A nanobody against a VCBS repeat-containing protein

The surface covered by this nanobody was a patch of strands and an adjoining loop on a VCBS repeat-containing protein from Alteromonadales.

Target sequence: MDQNFAKRVPPQLALIISKDDERRLVVATNWDEMSHIVKVEAIDETSAIFVDNSGGSQRLNIRAKGDYNGDGIEDMLLSTSNTVEGGSYHSVDYFILTRLSSEASFTLLKQW

Starting nanobody: QVQLVESGGGLVQAGGSLRLSCTASGRTSGLYAMAWFRQAPGKEREFLATVDWSGINTYYMDSVKGRFTISRDKGKNTVYLQMDSLKPEDTAVYYCTALERFGGPKPYWGQGTQVTVSS

Predicted starting complex, target first:
Amino acid sequence: MDQNFAKRVPPQLALIISKDDERRLVVATNWDEMSHIVKVEAIDETSAIFVDNSGGSQRLNIRAKGDYNGDGIEDMLLSTSNTVEGGSYHSVDYFILTRLSSEASFTLLKQW
Amino acid sequence: QVQLVESGGGLVQAGGSLRLSCTASGRTSGLYAMAWFRQAPGKEREFLATVDWSGINTYYMDSVKGRFTISRDKGKNTVYLQMDSLKPEDTAVYYCTALERFGGPKPYWGQGTQVTVSS
Repeated sequence: MDQNFAKRVPPQLALIISKDDERRLVVATNWDEMSHIVKVEAIDETSAIFVDNSGGSQRLNIRAKGDYNGDGIEDMLLSTSNTVEGGSYHSVDYFILTRLSSEASFTLLKQW
Repeated sequence: QVQLVESGGGLVQAGGSLRLSCTASGRTSGLYAMAWFRQAPGKEREFLATVDWSGINTYYMDSVKGRFTISRDKGKNTVYLQMDSLKPEDTAVYYCTALERFGGPKPYWGQGTQVTVSS
């Protein structure tokens, strides 16, 4: 996984802490645009750490693949483990992402 | 619109078993994937397991893998969580949730069902 992956997934994966983040989320088209990802550290085929330009760090894990909406196209279950430099903030979020084809960007099907 | 109601919780000794149920009513033909979460006092809600639309593809978090089994019965509009080898650490309120055809991406949480595991 690399920075190009962050350009192909929904902006809801970003850390959304402030009202300014919520406002920006309305117009953002992808995770990279929302967070301004500056570094990606690959761990293995299913996990990587994405670092933004504001001290946020998100460990992404691909947890499972399956046909979650019954359309016959493989979807993904992801998690993010989120931290912020210099603070005690920590959260974990779960996402189901879908797409219409292997070349299409992912869209958010569910956030749990 | 689909309504989900959890049941089957209770008090059980460590090493014991419980089977939780989540019964759907309403527009169940749009009920795609199902998941179980739990929340212990003073902790954040924790994802446990999910089953996809087919009922075949399942995923479990490591903390429960091998002890818990998620399954669904499309004919009865019910999803189950079979919990074996229960530990005091499994004490929590258990919630089911779903991916619905016409539902939005945001989850909703009901009352849940309490599971208490005594040592």

Numbering ran sequentially along each chain, without an antibody scheme. The target's loop offered Asp67, Tyr68, Asn69 and Gly70, while its strands presented Arg63, Ala64, Leu77, Tyr94 and the stretch from Leu108 to Trp112. All structures and outcomes came from computation, and none from experiment. Each mutant was made from the best design so far, the baseline, and every mutation was in the nanobody.

1. The first mutant had asparagine in place of Tyr59, alanine in place of Pro105 and serine in place of Pro107, and was predicted to fall far short of the baseline. In CDR2, Tyr59 had lain against the target's Arg63, Ala64 and Leu77; in CDR3, the prolines had met its Leu108, Gln111 and Trp112. No reliable pose emerged. Lost hydrophobic surface or a looser CDR3 could have been responsible.

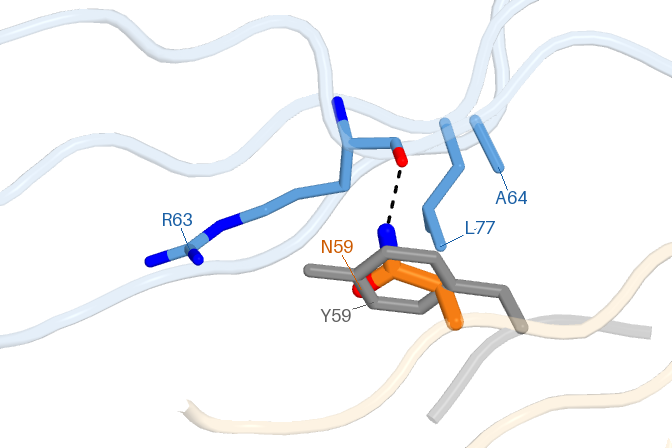
Asparagine in place of Tyr59 near the target's Arg63, Ala64 and Leu77, with the old side chain gray, the new one orange and target residues blue. Dashes in these pictures mark polar contacts in a single prediction; the text follows the consensus of the predictions, so the two can differ.

2. With lysine in place of Tyr32, phenylalanine in place of Tyr59 and glycine in place of Leu99, the binder was expected to bind far less tightly. Tyr32, in CDR1, had touched the target's Asn69, and Leu99, in CDR3, its Tyr68, Leu109 and Lys110. Glycine presumably left a hollow there, but the complex was too uncertain to apportion blame.

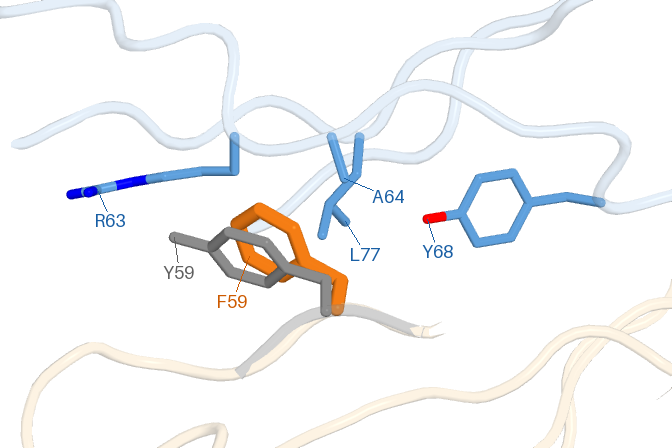
Phenylalanine in place of Tyr59, laid onto the earlier pose, near the target's Arg63, Ala64, Tyr68 and Leu77.

3. When serine went in place of Tyr32, leucine in place of Tyr59 and leucine in place of Ala98, predicted affinity fell sharply. Ala98, in CDR3, had hydrogen-bonded through its backbone to the target's Lys110. A bulkier side chain might have disturbed that bond, though two aromatic rings also disappeared, and no dependable pose remained.

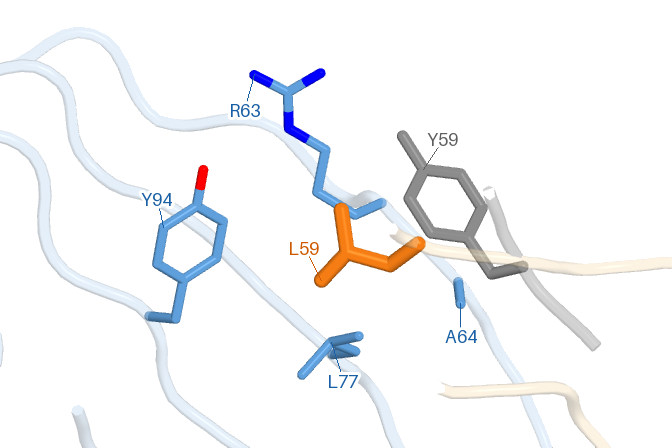
Leucine in place of Tyr59, near the target's Arg63, Ala64, Leu77 and Tyr94.

4. Carrying only threonine in place of Leu99, the modelled complex appeared much less stable than the baseline. The leucine's contacts with the target's Tyr68, Leu109 and Lys110 gave way to an unsettled pose. Threonine is smaller and bears a hydroxyl, so I inferred that this spot needed more hydrocarbon.

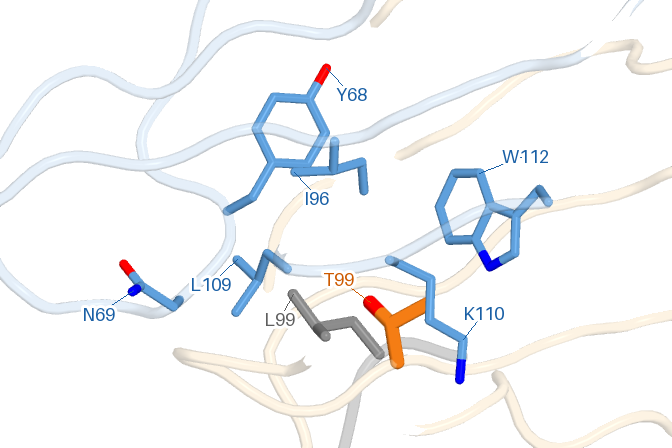
Threonine in place of Leu99, laid onto the earlier pose, near the target's Tyr68, Ile96, Leu109 and Lys110.

5. The mutant with glycine in place of Leu99, phenylalanine in place of Lys106 and leucine in place of Pro107 was predicted to be strongly affinity-lowering. All three lay in CDR3, where Lys106 had only grazed the target's Lys110 and Gln111, and Pro107 had rested on its Trp112. No clear binding mode survived. Emptying position 99 might have sufficed, though it was not tested alone.

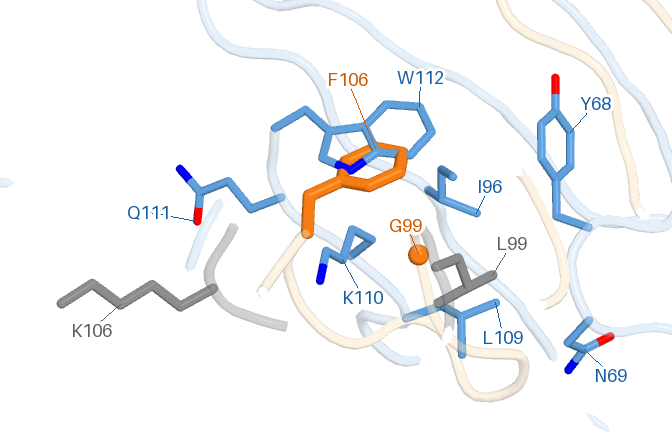
Glycine in place of Leu99 and phenylalanine in place of Lys106, laid onto the earlier pose, near the target's Tyr68, Leu109, Lys110 and Gln111.

6. Aspartate in place of Thr50 ranked far below the baseline in the predictions. This CDR2 threonine had sat against the target's Tyr68, and the mutant could not be placed with confidence. Burying a carboxylate beside an aromatic ring, and stripping away its water, was probably too costly.

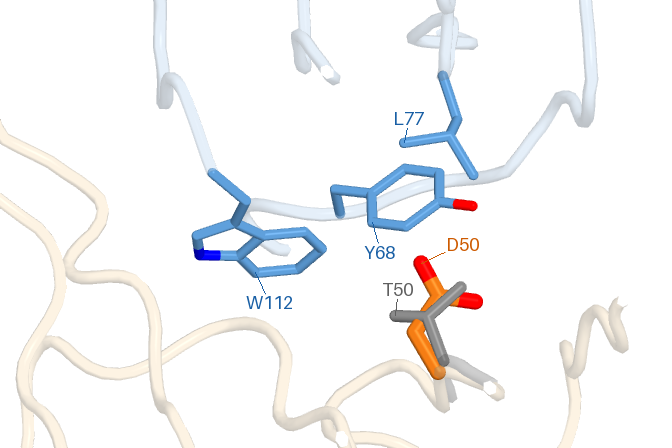
Aspartate in place of Thr50, laid onto the earlier pose, near the target's Tyr68, Leu77 and Trp112.

7. With lysine in place of Tyr32, tyrosine in place of Asp52 and glutamate in place of Pro105, much weaker binding was expected. Asp52, in CDR2, had hydrogen-bonded to the backbone of the target's Asp67 and leaned on its Tyr68. A large ring could hardly copy that short polar link, although the uncertain pose left all three mutations suspect.

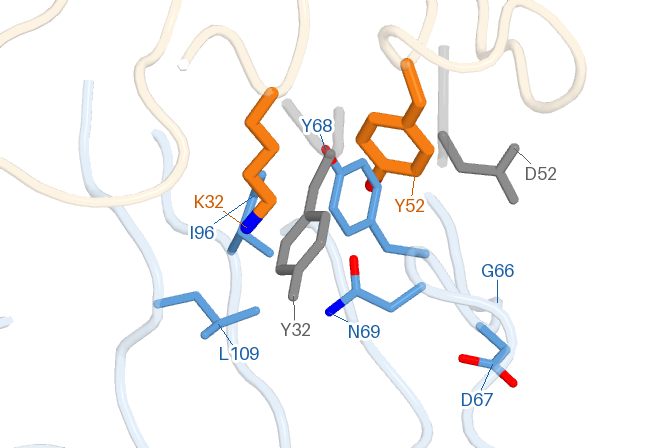
Tyrosine in place of Asp52 and lysine in place of Tyr32, near the target's Gly66, Asp67, Tyr68 and Asn69.

8. Putting glutamine in place of Tyr32, histidine in place of Tyr59 and isoleucine in place of Pro107 made computed affinity drop steeply. The old residues had touched three separate parts of the target: Asn69, the patch around Ala64, and Trp112. With no trustworthy new pose, the contacts did not explain the loss.

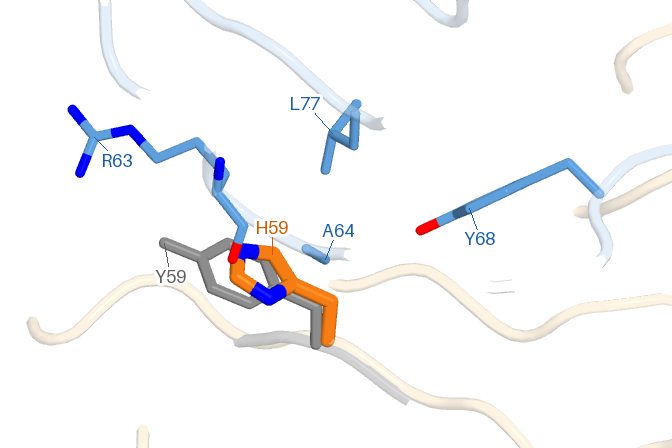
Histidine in place of Tyr59, laid onto the earlier pose, near the target's Arg63, Ala64, Tyr68 and Leu77.

9. With methionine in place of Ala33, asparagine in place of Asp52 and tryptophan in place of Ala98, the predicted complex looked far less stable. Ala33, in CDR1, and Asp52 had both adjoined the target's Tyr68. Enlarging two alanines may have crowded the interface, but no convincing arrangement was found to show it.

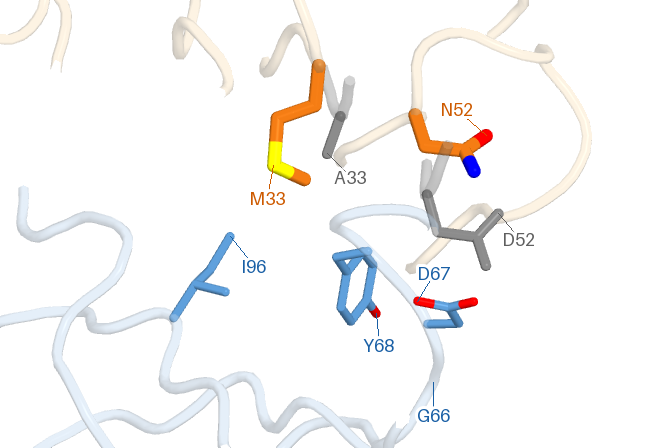
Asparagine in place of Asp52 and methionine in place of Ala33, near the target's Gly66, Asp67, Tyr68 and Ile96.

10. Phenylalanine in place of Tyr32 was predicted to be roughly affinity-preserving. The ring moved from the target's Asn69 to its Tyr68. The binder's Met34 gained contact with the target's Tyr68 and Trp112, while the binder's Ala35 and Phe47 slipped off that tryptophan. The hydroxyl seemed dispensable, but the baseline stayed unchanged.

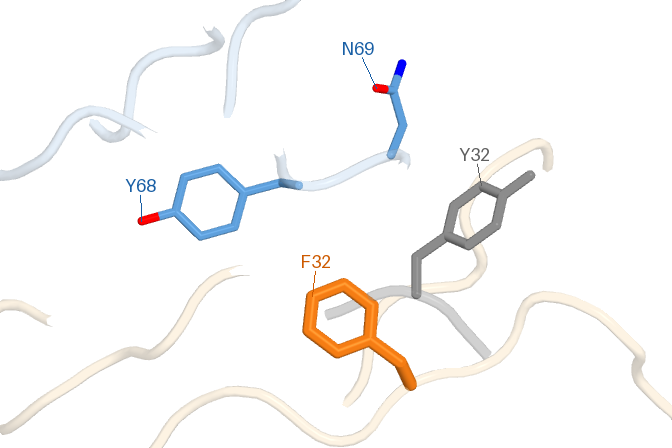
Phenylalanine in place of Tyr32, near the target's Tyr68 and Asn69.

11. Aspartate in place of Gly104, in CDR3, outperformed the baseline in the predictions. Glycine had made a backbone hydrogen bond to the target's Lys110, whereas aspartate kept no steady contact. Elsewhere, the binder's Tyr32 traded the target's Asn69 for a hydrogen bond to the Tyr68 backbone, and packing around the target's Trp112 shifted much as in the previous mutant. The benefit was possibly indirect, through the loop's shape. Asp104 was carried forward.

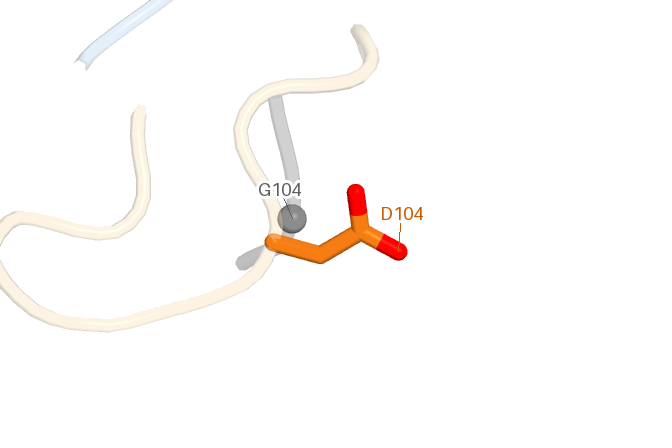
Aspartate in place of Gly104, with no target residue close enough to be drawn.

12. With tryptophan in place of Tyr59, isoleucine in place of Thr97 and phenylalanine in place of Leu99, the binder was expected to hold far less tightly. Thr97, in CDR3, had touched the target's Trp112, and Leu99 now met its Leu109 and Lys110. Every replacement was larger, so the lack of a credible pose may have reflected overfilling.

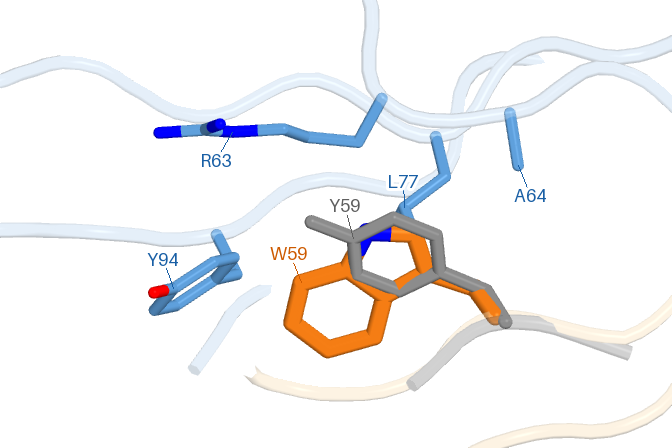
Tryptophan in place of Tyr59, near the target's Arg63, Ala64, Leu77 and Tyr94.

13. When glycine went in place of Ala35, in CDR1, predicted affinity plunged. The alanine had only brushed the target's Trp112 in this baseline, so contacts hardly explained why the pose became unreliable. Perhaps its methyl group supported the nanobody's own structure.

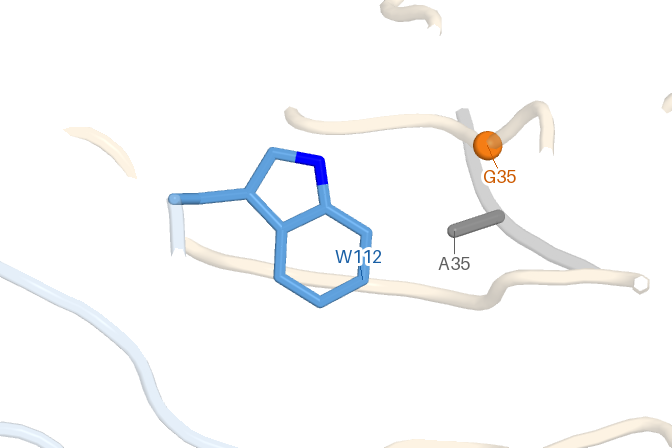
Glycine in place of Ala35, near the target's Trp112.

14. Carrying aspartate in place of Leu99, the modelled complex appeared far less stable. Leucine had nestled against the target's Leu109 and Lys110, and aspartate yielded no well-defined pose despite that nearby lysine. As with threonine, the likely trouble was a small polar group where hydrophobic packing was needed.

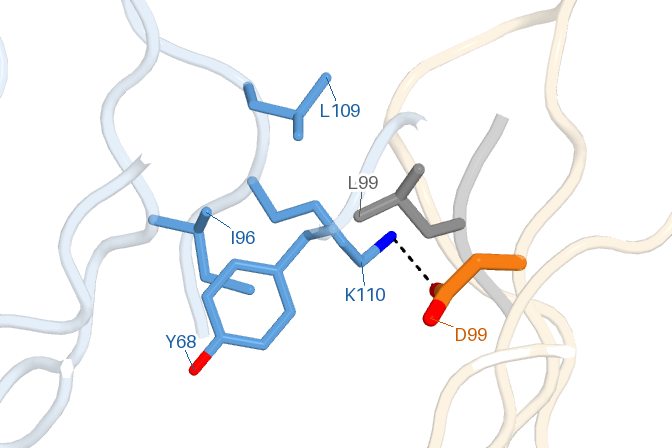
Aspartate in place of Leu99, near the target's Tyr68, Ile96, Leu109 and Lys110.

15. The mutant with tryptophan in place of Tyr32, tyrosine in place of Asp52 and glutamine in place of Phe102 was classed as severely affinity-lowering in the predictions. Tyr32 and Asp52 had hydrogen-bonded to the target's backbone at Tyr68 and Asp67 respectively; Phe102, in CDR3, had merely skimmed its Asn69. The pose became doubtful, perhaps because larger rings disrupted those bonds.

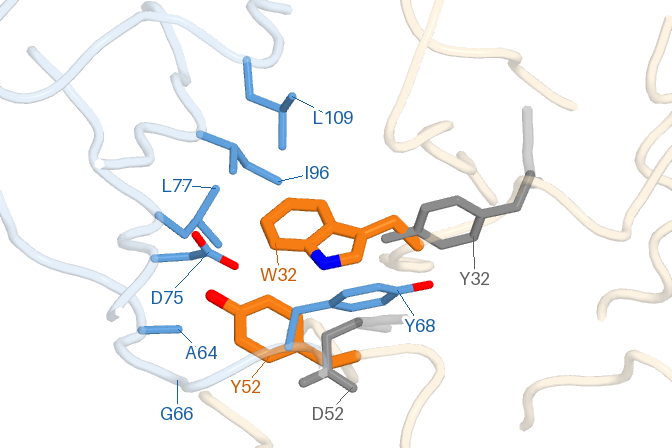
Tyrosine in place of Asp52 and tryptophan in place of Tyr32, near the target's Gly66, Tyr68, Leu77 and Ile96.

16. Arginine in place of Tyr32, histidine in place of Tyr59 and isoleucine in place of Leu99 together ranked above the baseline in the predictions. Arg32 hydrogen-bonded to the target's backbone at Asn69 instead of Tyr68. His59 kept the tyrosine's packing and added a hydrogen bond to the backbone of the target's Arg63. Ile99 retained the target's Leu109 and Lys110 and also reached its Tyr68, Ile96 and Trp112, suggesting a fuller hydrophobic fit. No mutation could take sole credit, and all three were carried forward.

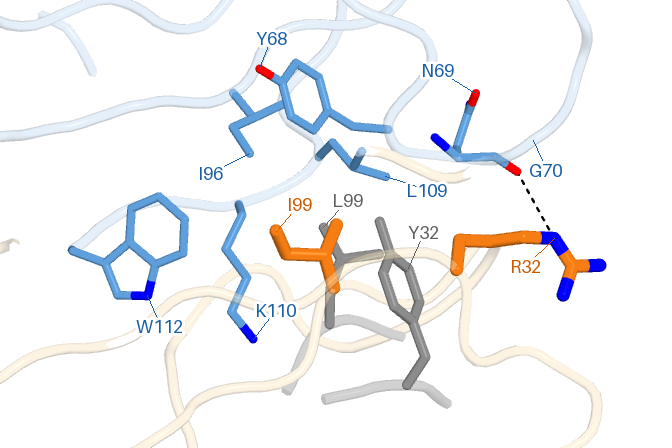
Isoleucine in place of Leu99 and arginine in place of Tyr32, near the target's Tyr68, Asn69, Ile96, Leu109, Lys110 and Trp112.

17. With glycine in place of Asp52, tyrosine in place of Asn57 and phenylalanine in place of His59, far weaker binding was expected. These CDR2 residues had covered the target's Arg63, Ala64 and Gly66 to Tyr68. Neither glycine nor phenylalanine could supply the side-chain hydrogen bond of its predecessor, which may partly explain why no firm pose emerged.

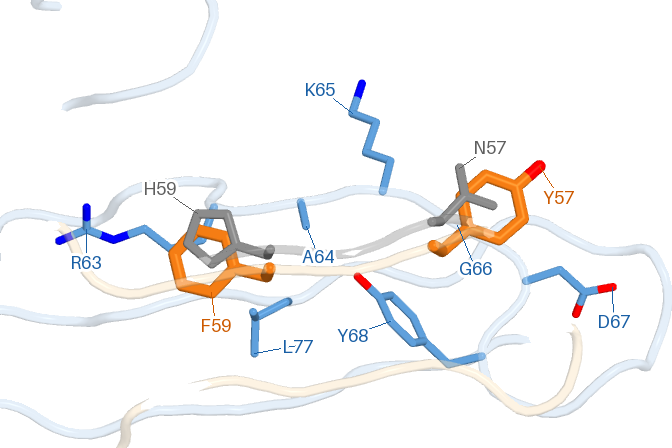
Phenylalanine in place of His59 and tyrosine in place of Asn57, near the target's Arg63, Ala64, Gly66 and Leu77.

18. When asparagine went in place of Arg32, tyrosine in place of His59 and alanine in place of Pro107, predicted affinity rose. Asn32 made no lasting contact, though the binder's Arg101 now touched the target's Asn69. Tyr59 kept the packing without histidine's hydrogen bond. Ala107 stayed on the target's Trp112 and added a backbone-to-backbone hydrogen bond with its Gln111. Unlike proline, alanine has an amide hydrogen to donate, a plausible but unisolated source of the gain. This became the baseline.

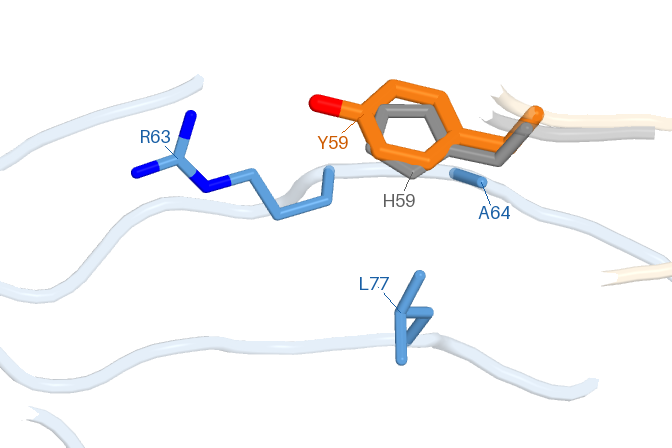
Tyrosine in place of His59, near the target's Arg63, Ala64 and Leu77.

19. Carrying leucine in place of Thr97, the computed complex appeared much less stable. Threonine had by now formed a hydrogen bond with the target's Trp112, and the mutant gave no secure pose. Leucine probably both removed that bond and crowded the site.

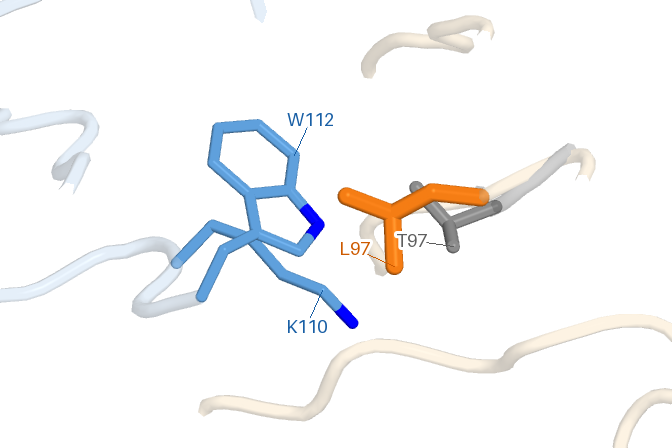
Leucine in place of Thr97, laid onto the earlier pose, near the target's Lys110 and Trp112.

The best design was therefore mutant 18, which had a confidently modelled interface and was predicted to be far better than the start. It carried asparagine in place of Tyr32, isoleucine in place of Leu99, aspartate in place of Gly104 and alanine in place of Pro107.

Final nanobody: QVQLVESGGGLVQAGGSLRLSCTASGRTSGLNAMAWFRQAPGKEREFLATVDWSGINTYYMDSVKGRFTISRDKGKNTVYLQMDSLKPEDTAVYYCTAIERFGDPKAYWGQGTQVTVSS

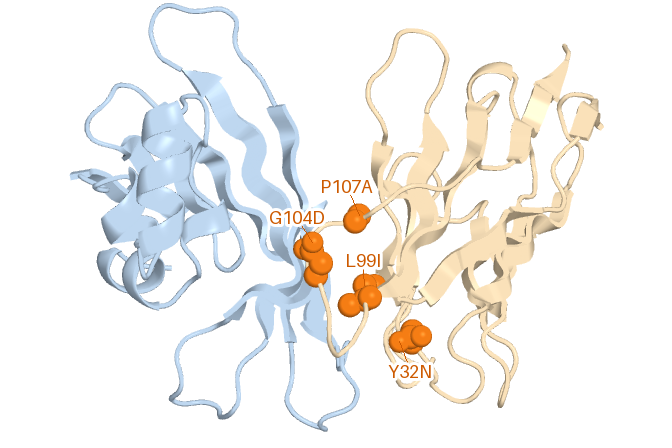
The whole final complex, with the target pale blue, the binder pale orange and side chains that differ from the start as orange spheres.

What, then, did this target want? The predictions favored a binder that enclosed the target's Tyr68 and Trp112 and hydrogen-bonded along its backbone. Tyr68 was met by the binder's Ala33, Thr50, Asp52 and Trp53, the last two also bonding to the backbone of the target's Asp67. Trp112 was met by the binder's Ala35, Thr97, Ala107 and framework Phe37 and Trp109. Binder position 99 bridged both rings and favored a branched hydrophobic side chain, isoleucine or leucine.

At binder position 59, the favored designs laid tyrosine or histidine over the target's Arg63, Ala64 and Leu77. They paired the CDR3 backbone with the target's Lys110 and Gln111, helped perhaps by alanine at 107, and kept aspartate at 104. Position 32 accepted varied side chains.

The predictions argued against small polar residues at binder position 99, aspartate at 50, glycine at 35 and leucine at 97. Replacing the binder's Asp52 or enlarging its Ala98 also looked unwise, though those changes were only tested alongside others.